Redesigning a nanobody against a Pleurocapsales growth inhibitor

The target was a growth inhibitor protein from the Pleurocapsales, or possibly one domain of it.

Target sequence: MNVQRGEIIRINLNPTSGREQQGKARPCLVISNSKFNHRRKMVIVLPITNTIKPKIKTLVPLPDNLSITGSVDTEQVRNLDLSDRWWKTTGVVLDQDLTDYMVGMLTTLLSC

Starting nanobody: DVQLVESGGGSVQAGGSLRLSCAASGKTFILLGMGWFRQAPGKEREGVAAGLSYSPKTYYADSVKGRFTVSLDNAENTVYLQMNSLKPEDTALYYCAASNVPRNRLLDPSVYDYWGQGTQVTVSS

Folding the sequences together gives this model.
Amino acid sequence: MNVQRGEIIRINLNPTSGREQQGKARPCLVISNSKFNHRRKMVIVLPITNTIKPKIKTLVPLPDNLSITGSVDTEQVRNLDLSDRWWKTTGVVLDQDLTDYMVGMLTTLLSC
Amino acid sequence: DVQLVESGGGSVQAGGSLRLSCAASGKTFILLGMGWFRQAPGKEREGVAAGLSYSPKTYYADSVKGRFTVSLDNAENTVYLQMNSLKPEDTALYYCAASNVPRNRLLDPSVYDYWGQGTQVTVSS
């Protein structure tokens, strides 16, 4: 399994509950490093939504010139088992600096 | 919603220095890119210098490399342009610009969503 940090993949996120991001083929940004992904056959991801709400700072828009559009929801981190879920690569990889920014937004929710 | 207000323009002799600043005020957008542009009479607006709030990378027009330094203060939504070794050909109306989307081509004016009114820089020989 050669999923890398910064890659956007589609994953079946279901089952979910309440206000959790859902979907059978949801685009998600991989934020876990390749060593973890390979050894554990898991990924830590941030789902992507079609919602664009500029006033919500944790909902970060994707760059304009990608084949995937929408915003990364940095509040809805998931750790998912890829060996037992449907998933597919999109071929899109974000710049490392932008991926770092997404992780930084998530981190603001975890620190004091 | 977002207003950009430039300051620091003025007149200076060749070889002198000026520091421009541009503060973004107004609503809640997180600004991800900011840059400086200039326009001399009879010429097209050209990119001068730009930076990203999430990366230390900065971008400069060839004509200003080594003389101008752009910097961003993310906490204050402010971009600065330190202009050293000024030449008469640097005389122009200088504009601040900002984007709330991650952008490539930061010296291309078409990628910016918000613009200031401009501040005049005049360099006399």
């Amino acid at each position: 399994m050669n999923v890398q940090r910064g890659e956007i993949i589609r994953i079946n996120l279901n089952p979910t509950s309440g206000r959790e991001q859902q979907g059978k083929a949801r685009p998600c940004l991989v934020i876990s490093n390749s060593k973890f992904n390979h050894r554990r056959k898991m990924v830590i991801v941030l789902p992507i939504t079609n919602t664009i709400k500029p006033k919500i700072k944790t909902l970060v828009p994707l760059p304009d010139n990608l084949s995937i559009t929408g915003s990364v929801d940095t509040e809805q981190v998931r750790n998912l088992d890829l060996s037992d879920r449907w998933w597919k690569t999109t071929g899109v990889v974000l710049d490392q600096d932008l991926t770092d920014y997404m992780v930084g937004m998530l981190t603001t929710l975890l620190s004091c | 919603d977002v207003q950009l207000v430039e300051s620091g323009g003025g007149s200076v002799q060749a070889g002198g220095s000026l520091r421009l600043s541009c503060a973004a005020s107004g609503k809640t957008f997180i600004l991800l890119g900011m840059g400086w542009f200039r326009q001399a009479p009879g010429k097209e607006r050209e990119g001068v210098a730009a930076g990203l709030s999430y990366s230390p990378k900065t971008y400069y027009a060839d004509s200003v490399k080594g003389r101008f330094t752009v910097s961003l203060d993310n906490a204050e939504n402010t971009v600065y342009l330190q202009m050293n070794s000024l030449k008469p050909e640097d005389t122009a109306l200088y504009y601040c610009a900002a984007s709330n989307v991650p952008r490539n081509r930061l010296l291309d004016p078409s990628v910016y969503d918000y613009w200031g009114q401009g501040t005049q820089v005049t360099v006399s020989s």

The site on the target comprised a loop bearing Pro54, Lys55 and Lys57, strand residues Val60 and Pro61, a loop from Leu62 to Asn65, and Asp95 just ahead of a helix carrying Asp97, Leu98 and Tyr101. All structures were predictions, and effects on binding were computed from their interfaces rather than measured.

Every change was made in the nanobody, which is numbered sequentially rather than by an antibody scheme. Each mutant was built on and compared with the best design so far, the incumbent. The first incumbent was the starting nanobody, which could not be placed on the target with confidence.

1. Changing tyrosine 54 to phenylalanine in CDR2 gave a poorer predicted binder. Only a hydroxyl was removed, but neither design had a reliable pose, so no contact could account for the difference.

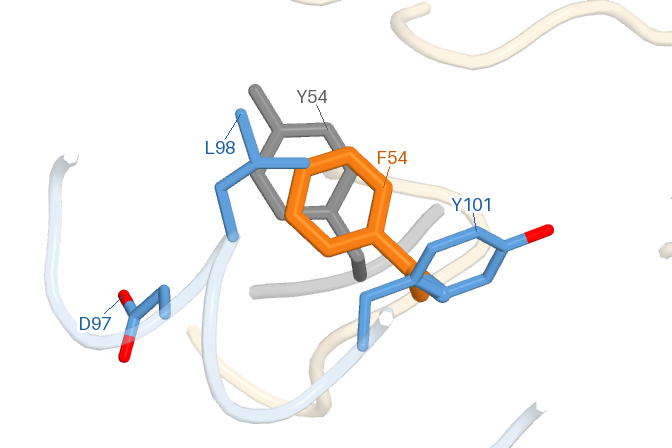
Tyrosine 54 to phenylalanine with target Asp97, Leu98 and Tyr101; in close-ups the old side chain is gray, the new one orange and target residues blue. The close-ups each come from a single predicted structure, whose polar contacts are dashed; only those that persist from model to model count as bonds in the text.

2. With leucine 32 to alanine, serine 55 to aspartate and arginine 103 to lysine, one change in each CDR, predicted affinity was lower. The placement remained uncertain, leaving the cause unknown.

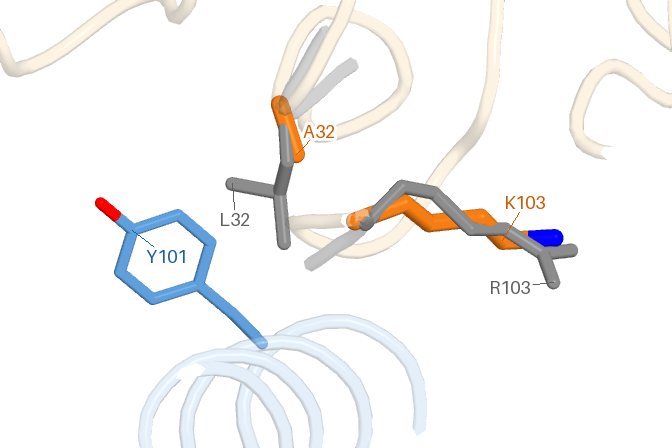
Leucine 32 to alanine and arginine 103 to lysine with target Tyr101, the old binder overlaid on the new pose.

3. Serine 55 to arginine, asparagine 100 to proline and proline 102 to asparagine weakened the modelled interaction. Moving a proline within CDR3 could alter the loop's shape, but there was still no dependable complex to inspect.

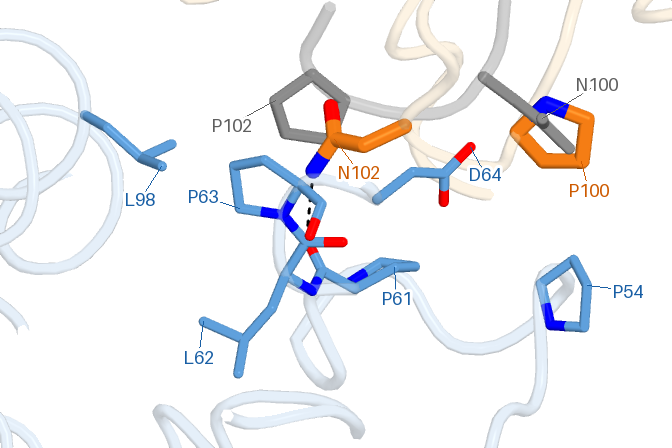
Proline 102 to asparagine and asparagine 100 to proline with target Pro54, Pro61 to Asp64 and Leu98.

4. Asparagine 104 to threonine in CDR3 raised predicted affinity, and this mutant became the incumbent. The nanobody now had a confident pose, with Thr104 packed against target Asn65. The compact, branched side chain may have helped seat CDR3 against that target loop.

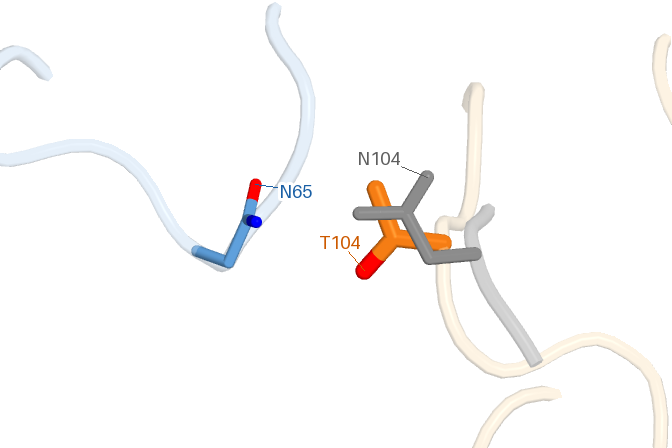
Asparagine 104 to threonine beside target Asn65.

5. Phenylalanine 29 to isoleucine, isoleucine 30 to valine and tyrosine 54 to glycine made a poorer predicted binder, whose pose was no longer reliable. In the incumbent's CDR1, Phe29 had rested on target Pro54 and Lys55, and Ile30 on target Lys57, Tyr101 and Met105. Binder Tyr54 had covered Asp97, Leu98 and Tyr101 of the target helix. Removing two rings at once probably cost too much packing surface.

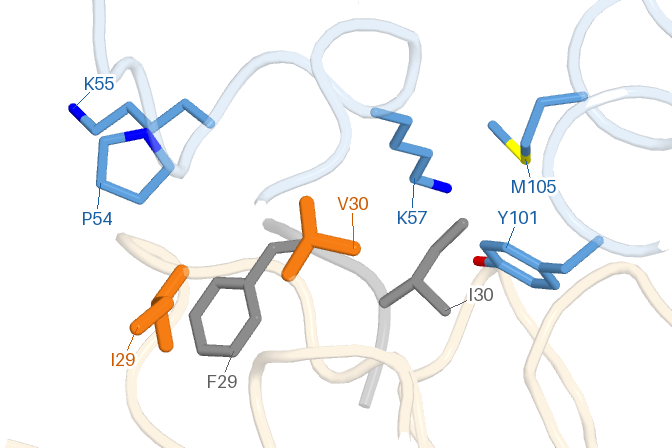
Isoleucine 30 to valine and phenylalanine 29 to isoleucine with target Pro54, Lys55, Lys57, Tyr101 and Met105.

6. After threonine 28 to leucine, leucine 32 to phenylalanine and proline 102 to phenylalanine, the modelled interaction was far weaker and no confident placement emerged. Thr28 had only grazed target Lys55, while Leu32 had packed on target Tyr101. Pro102 had fitted against target Pro61, Pro63 and Leu98, where a large ring might fit badly, although no change was tested alone.

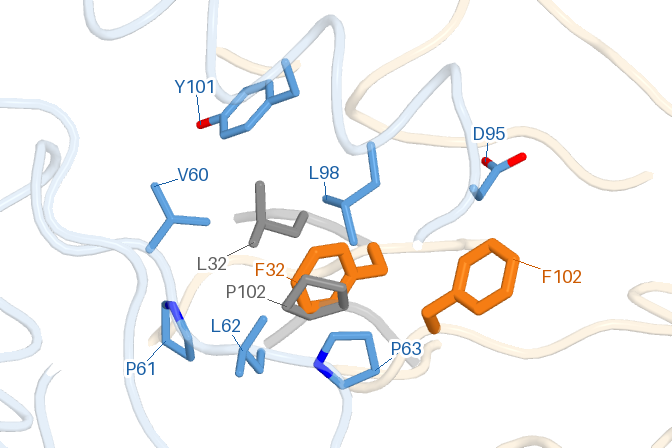
Proline 102 and leucine 32, each to phenylalanine, with target Val60 to Pro63, Asp95, Leu98 and Tyr101.

7. Four CDR1 changes, threonine 28 to aspartate, phenylalanine 29 to tyrosine, isoleucine 30 to valine and leucine 32 to tyrosine, gave a much better predicted binder, and all were carried forward. Asp28 packed against target Lys55, Tyr29 kept the old ring's contacts, and the shorter Val30 retained only target Lys57. Tyr32 reached beyond target Tyr101 to Val60 and Pro61, plausibly because its broad ring could span helix and strand. The binder's own Lys57 also gained a salt bridge to target Asp97.

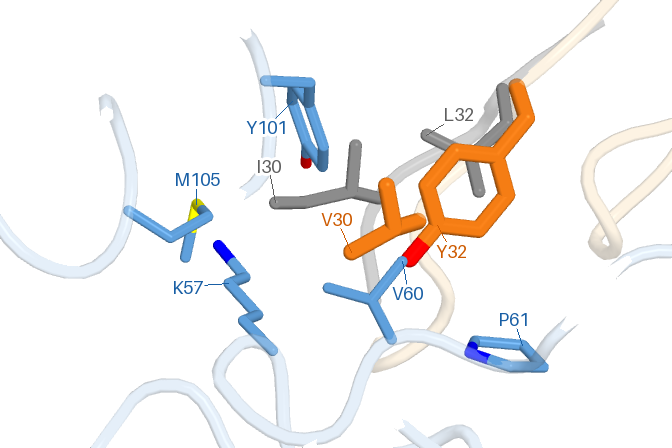
Isoleucine 30 to valine and leucine 32 to tyrosine with target Lys57, Val60, Pro61, Tyr101 and Met105.

8. Leucine 52 to tyrosine, asparagine 100 to leucine and valine 101 to isoleucine strengthened the modelled interaction, making this the incumbent. Binder position 52 had no steady contact before or after. Leu100 packed on target Pro54, a nonpolar partner that asparagine had only brushed. Ile101 traded valine's packing on target Pro61 for light contacts with target Ile52, Pro61, Leu62 and Asp64. Further along CDR3, Pro102 packed on target Pro63 and Thr104 gained backbone and side-chain hydrogen bonds to target Asp64, suggesting a better-seated loop.

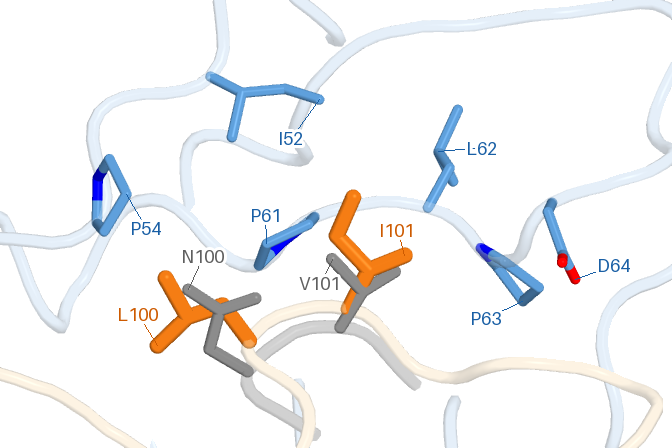
Valine 101 to isoleucine and asparagine 100 to leucine with target Ile52, Pro54 and Pro61 to Asp64.

9. Tyrosine 29 to arginine, tyrosine 54 to arginine and arginine 105 to lysine lowered predicted affinity. The pose shifted, with Arg54 lying on target Tyr101, Met105 and Thr108, close to the like charge of target Lys57. Arg29 scarcely reached target Pro54, and Lys105 lost a slight contact with target Asn65. Binder Ser55 lost its hydrogen bond to target Asp97, and binder Lys57 lost its salt bridge, by then with target Asp95. A new bridge from Asp28 to target Lys55 apparently did not compensate.

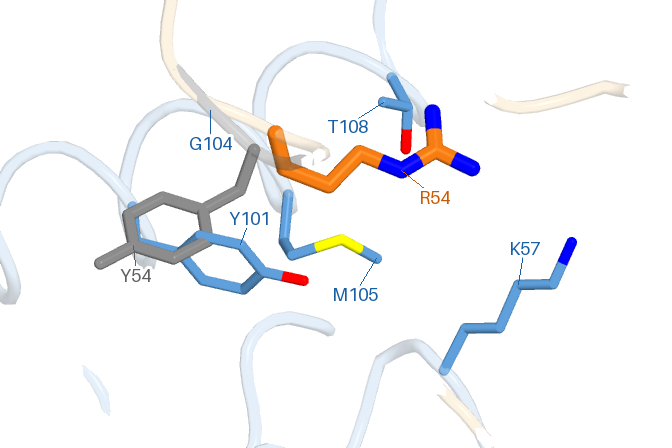
Tyrosine 54 to arginine with target Lys57, Tyr101, Gly104, Met105 and Thr108, the old binder overlaid on the new pose.

10. Changing tyrosine 29, tyrosine 32 and arginine 105 each to methionine produced a poorer predicted binder. Met29 kept target Lys55 but lost Pro54, Met32 kept target Tyr101 but lost Val60 and Pro61, and Met105 made no steady contact. Despite small gains elsewhere, flexible chains seemed to cover the target's prolines less well than flat rings.

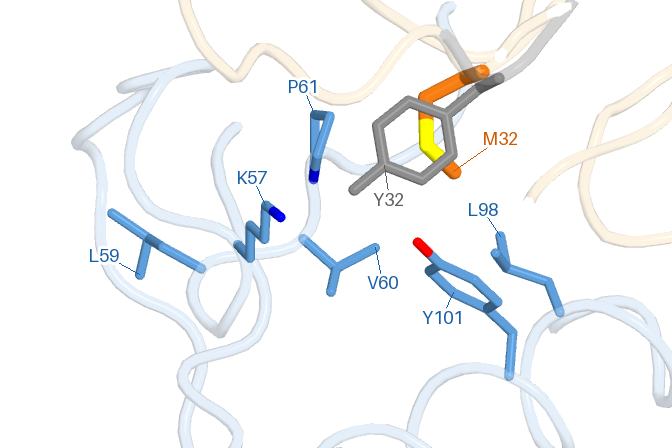
Tyrosine 32 to methionine with target Lys57, Leu59 to Pro61, Leu98 and Tyr101.

11. With tyrosine 29 to aspartate, tyrosine 32 to aspartate, serine 55 to phenylalanine and proline 102 to leucine, predicted affinity fell sharply and the pose became uncertain. Charges replaced two packing rings, the hydroxyl that had bonded to target Asp97 was gone, and the proline against target Pro61, Pro63 and Leu98 was lost. Any of these could have contributed.

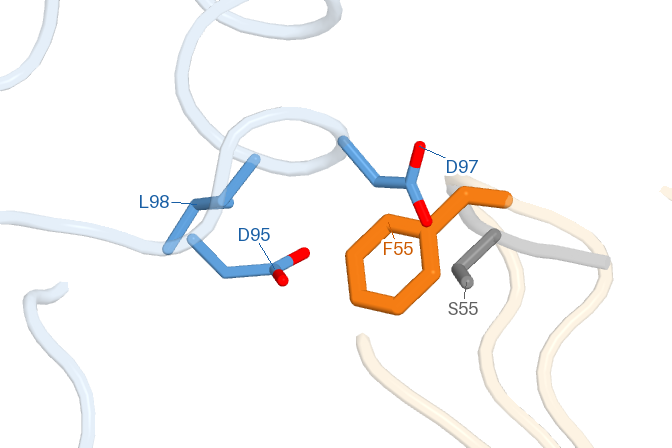
Serine 55 to phenylalanine with target Asp95, Asp97 and Leu98, the mutant overlaid on the incumbent's pose.

12. Glycine 33 to alanine in CDR1 left predicted affinity essentially unchanged, and the incumbent stayed. Neither residue touched the target consistently, and the extra methyl appeared to be tolerated.

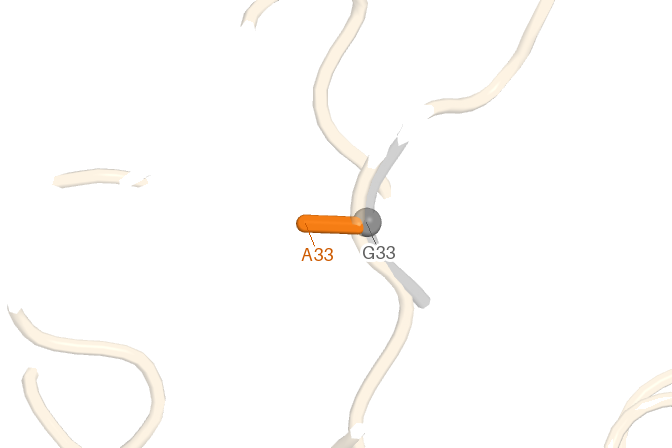
Glycine 33 to alanine, with no target residue near enough to draw.

13. Aspartate 108 to proline in CDR3 made the modelled interaction much weaker. Neither side chain made steady contact, yet Pro102 lost its packing on target Pro63, Arg103 its packing on target Asp64, and Thr104 its backbone hydrogen bond to that aspartate. Proline restricts the backbone and lacks an amide hydrogen, so it probably distorted the binding part of the loop from a distance.

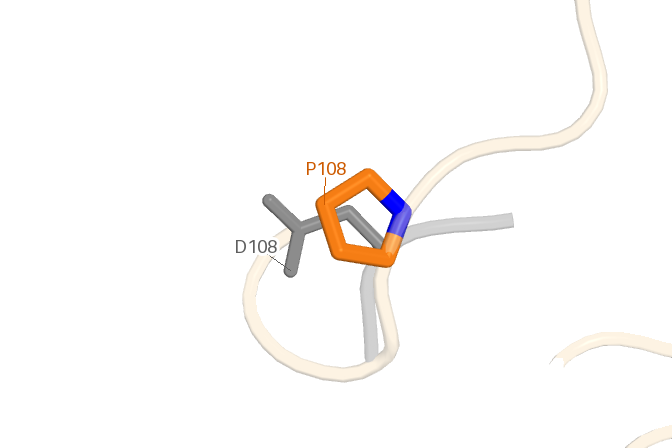
Aspartate 108 to proline, with no target residue near enough to draw.

14. Tyrosine 29 to histidine with tyrosine 54 to asparagine gave a far poorer predicted binder. His29 only skimmed target Pro54. In a shifted pose, Asn54 left target Asp97 and Leu98, packing on target Tyr101 and Met105 and bonding to the backbone of target Gly104. As in mutant 9, binder Ser55 and Lys57 lost their aspartate partners, suggesting that one or both tyrosines had held CDR2 in register.

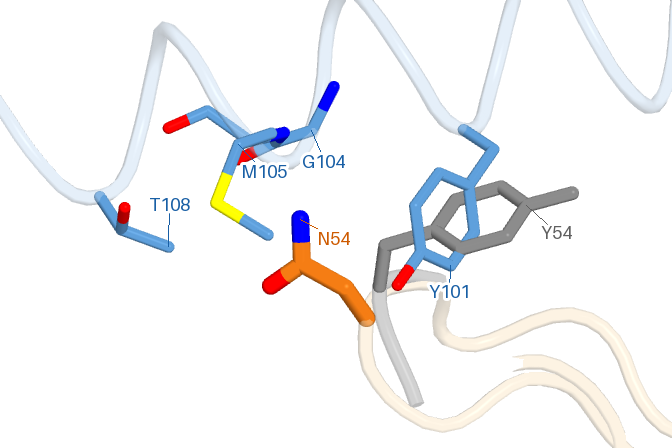
Tyrosine 54 to asparagine with target Tyr101, Gly104, Met105 and Thr108, the old binder overlaid on the new pose.

15. Serine 55 to threonine, lysine 57 to tyrosine, leucine 100 to valine and isoleucine 101 to methionine brought predicted affinity far lower, with no trustworthy pose. Tyrosine could not replace the salt bridge to target Asp95, and valine may have been too short to reach target Pro54. The four effects could not be separated.

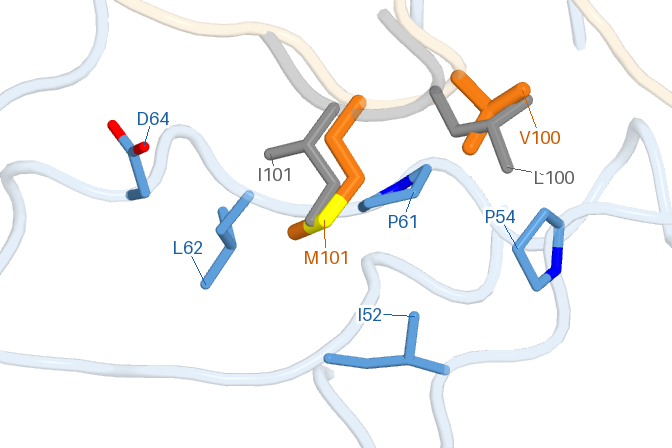
Isoleucine 101 to methionine and leucine 100 to valine with target Ile52, Pro54, Pro61, Leu62 and Asp64.

16. The modelled interaction weakened with tyrosine 29 to aspartate, leucine 31 to isoleucine, serine 53 to threonine and isoleucine 101 to threonine. Asp29 formed a salt bridge with target Lys55 but gave up the ring's packing there and on target Pro54. Binder positions 31 and 53 stayed out of steady contact, and Thr101 no longer brushed target Ile52. The charge pair may have been worth less than the packing it replaced.

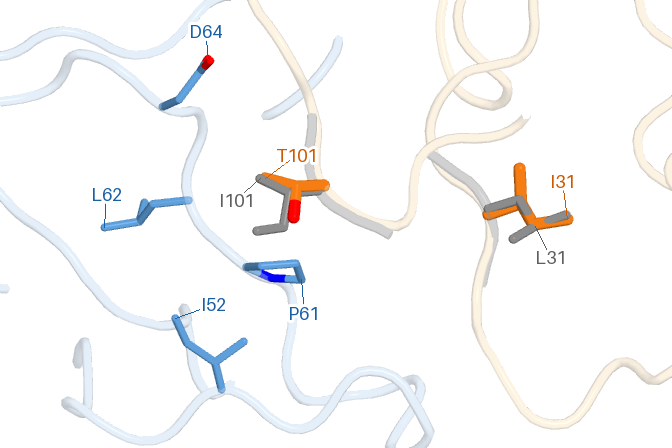
Isoleucine 101 to threonine and leucine 31 to isoleucine with target Ile52, Pro61, Leu62 and Asp64.

17. Aspartate 28 to serine, tyrosine 32 to phenylalanine, leucine 100 to asparagine and isoleucine 101 to threonine yielded a poorer predicted binder. Ser28 packed on target Lys55, and Phe32 kept all the tyrosine's partners. Asn100 only grazed target Pro54 and Pro61, while Thr101 lost light contacts with target Ile52 and Asp64. Reduced nonpolar surface in CDR3 was a plausible cause.

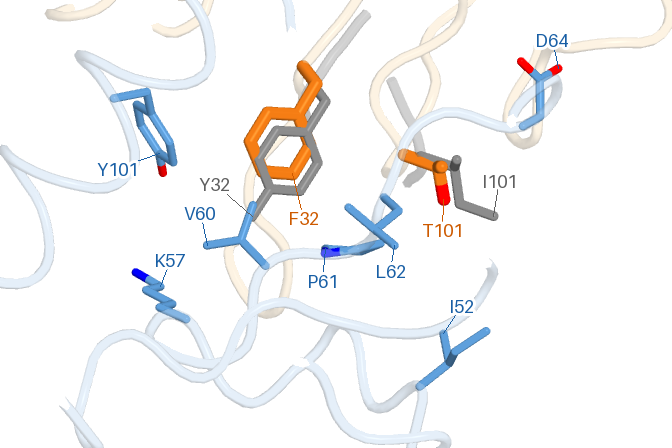
Tyrosine 32 to phenylalanine and isoleucine 101 to threonine with target Ile52, Lys57, Val60 to Leu62, Asp64 and Tyr101.

18. Tyrosine 32 to phenylalanine with arginine 103 to threonine raised predicted affinity, and both changes were kept. Phe32 again packed on target Val60, Pro61 and Tyr101, so the hydroxyl seemed dispensable. Thr103 replaced arginine's packing and salt bridge at target Asp64 with a hydrogen bond, while Ile101 gained packing on that aspartate and Pro102 on target Leu62. The shorter side chain may have let CDR3 settle closer, though neither change was isolated.

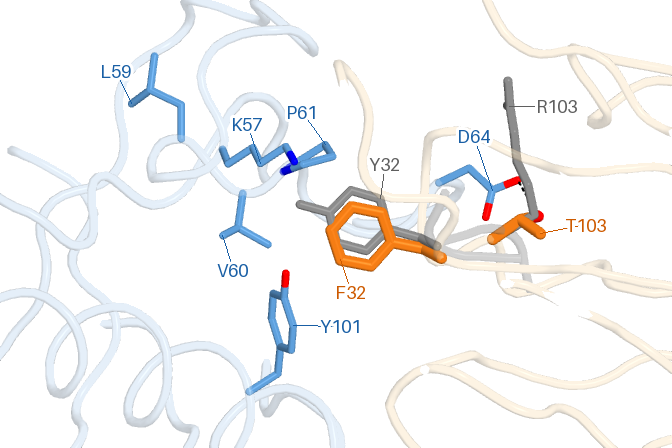
Tyrosine 32 to phenylalanine and arginine 103 to threonine with target Lys57, Leu59 to Pro61, Asp64 and Tyr101.

Mutant 18 was the best overall, with a confidently modelled interface and far higher predicted affinity than the start. It carried Asp28, Tyr29, Val30, Phe32, Tyr52, Leu100, Ile101, Thr103 and Thr104 as its differences from the original nanobody.

Final nanobody: DVQLVESGGGSVQAGGSLRLSCAASGKDYVLFGMGWFRQAPGKEREGVAAGYSYSPKTYYADSVKGRFTVSLDNAENTVYLQMNSLKPEDTALYYCAASLIPTTRLLDPSVYDYWGQGTQVTVSS

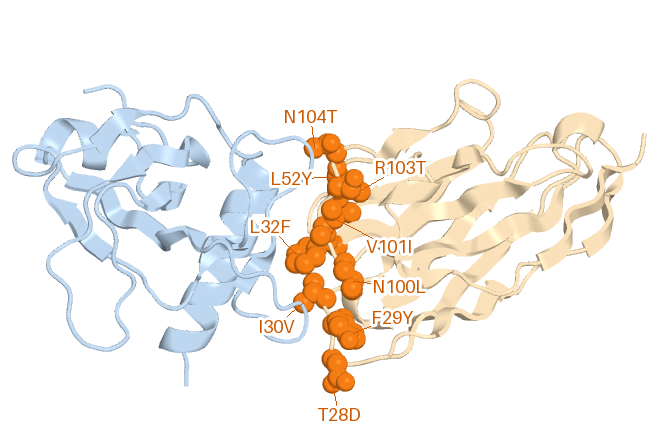
The final complex, with the target pale blue, the binder pale orange and side chains differing from the start as orange spheres.

The predictions favored nonpolar packing across the target's prolines and helix, flanked by polar contacts to its aspartates, though most changes were judged only in groups. In CDR1, that meant a large aromatic ring at 29 on target Pro54 and Lys55, valine at 30 on target Lys57, and a ring at 32 spanning target Val60, Pro61 and Tyr101. In CDR2, it meant tyrosine at 54 on the helix, serine at 55 bonding to target Asp97, and lysine at 57 pairing with target Asp95. In CDR3, they favored aliphatic side chains at 100 and 101 over target Pro54 and Pro61, and proline at 102 against target Pro61 to Pro63 and Leu98. Threonines at 103 and 104 bonded to target Asp64, the latter also to Asn65, and Arg105 supplied a salt bridge to that same aspartate.

The predictions argued against trading the contact rings for charged, small or flexible side chains, placing positive charge near target Lys57, replacing binder Pro102, or putting proline at binder position 108.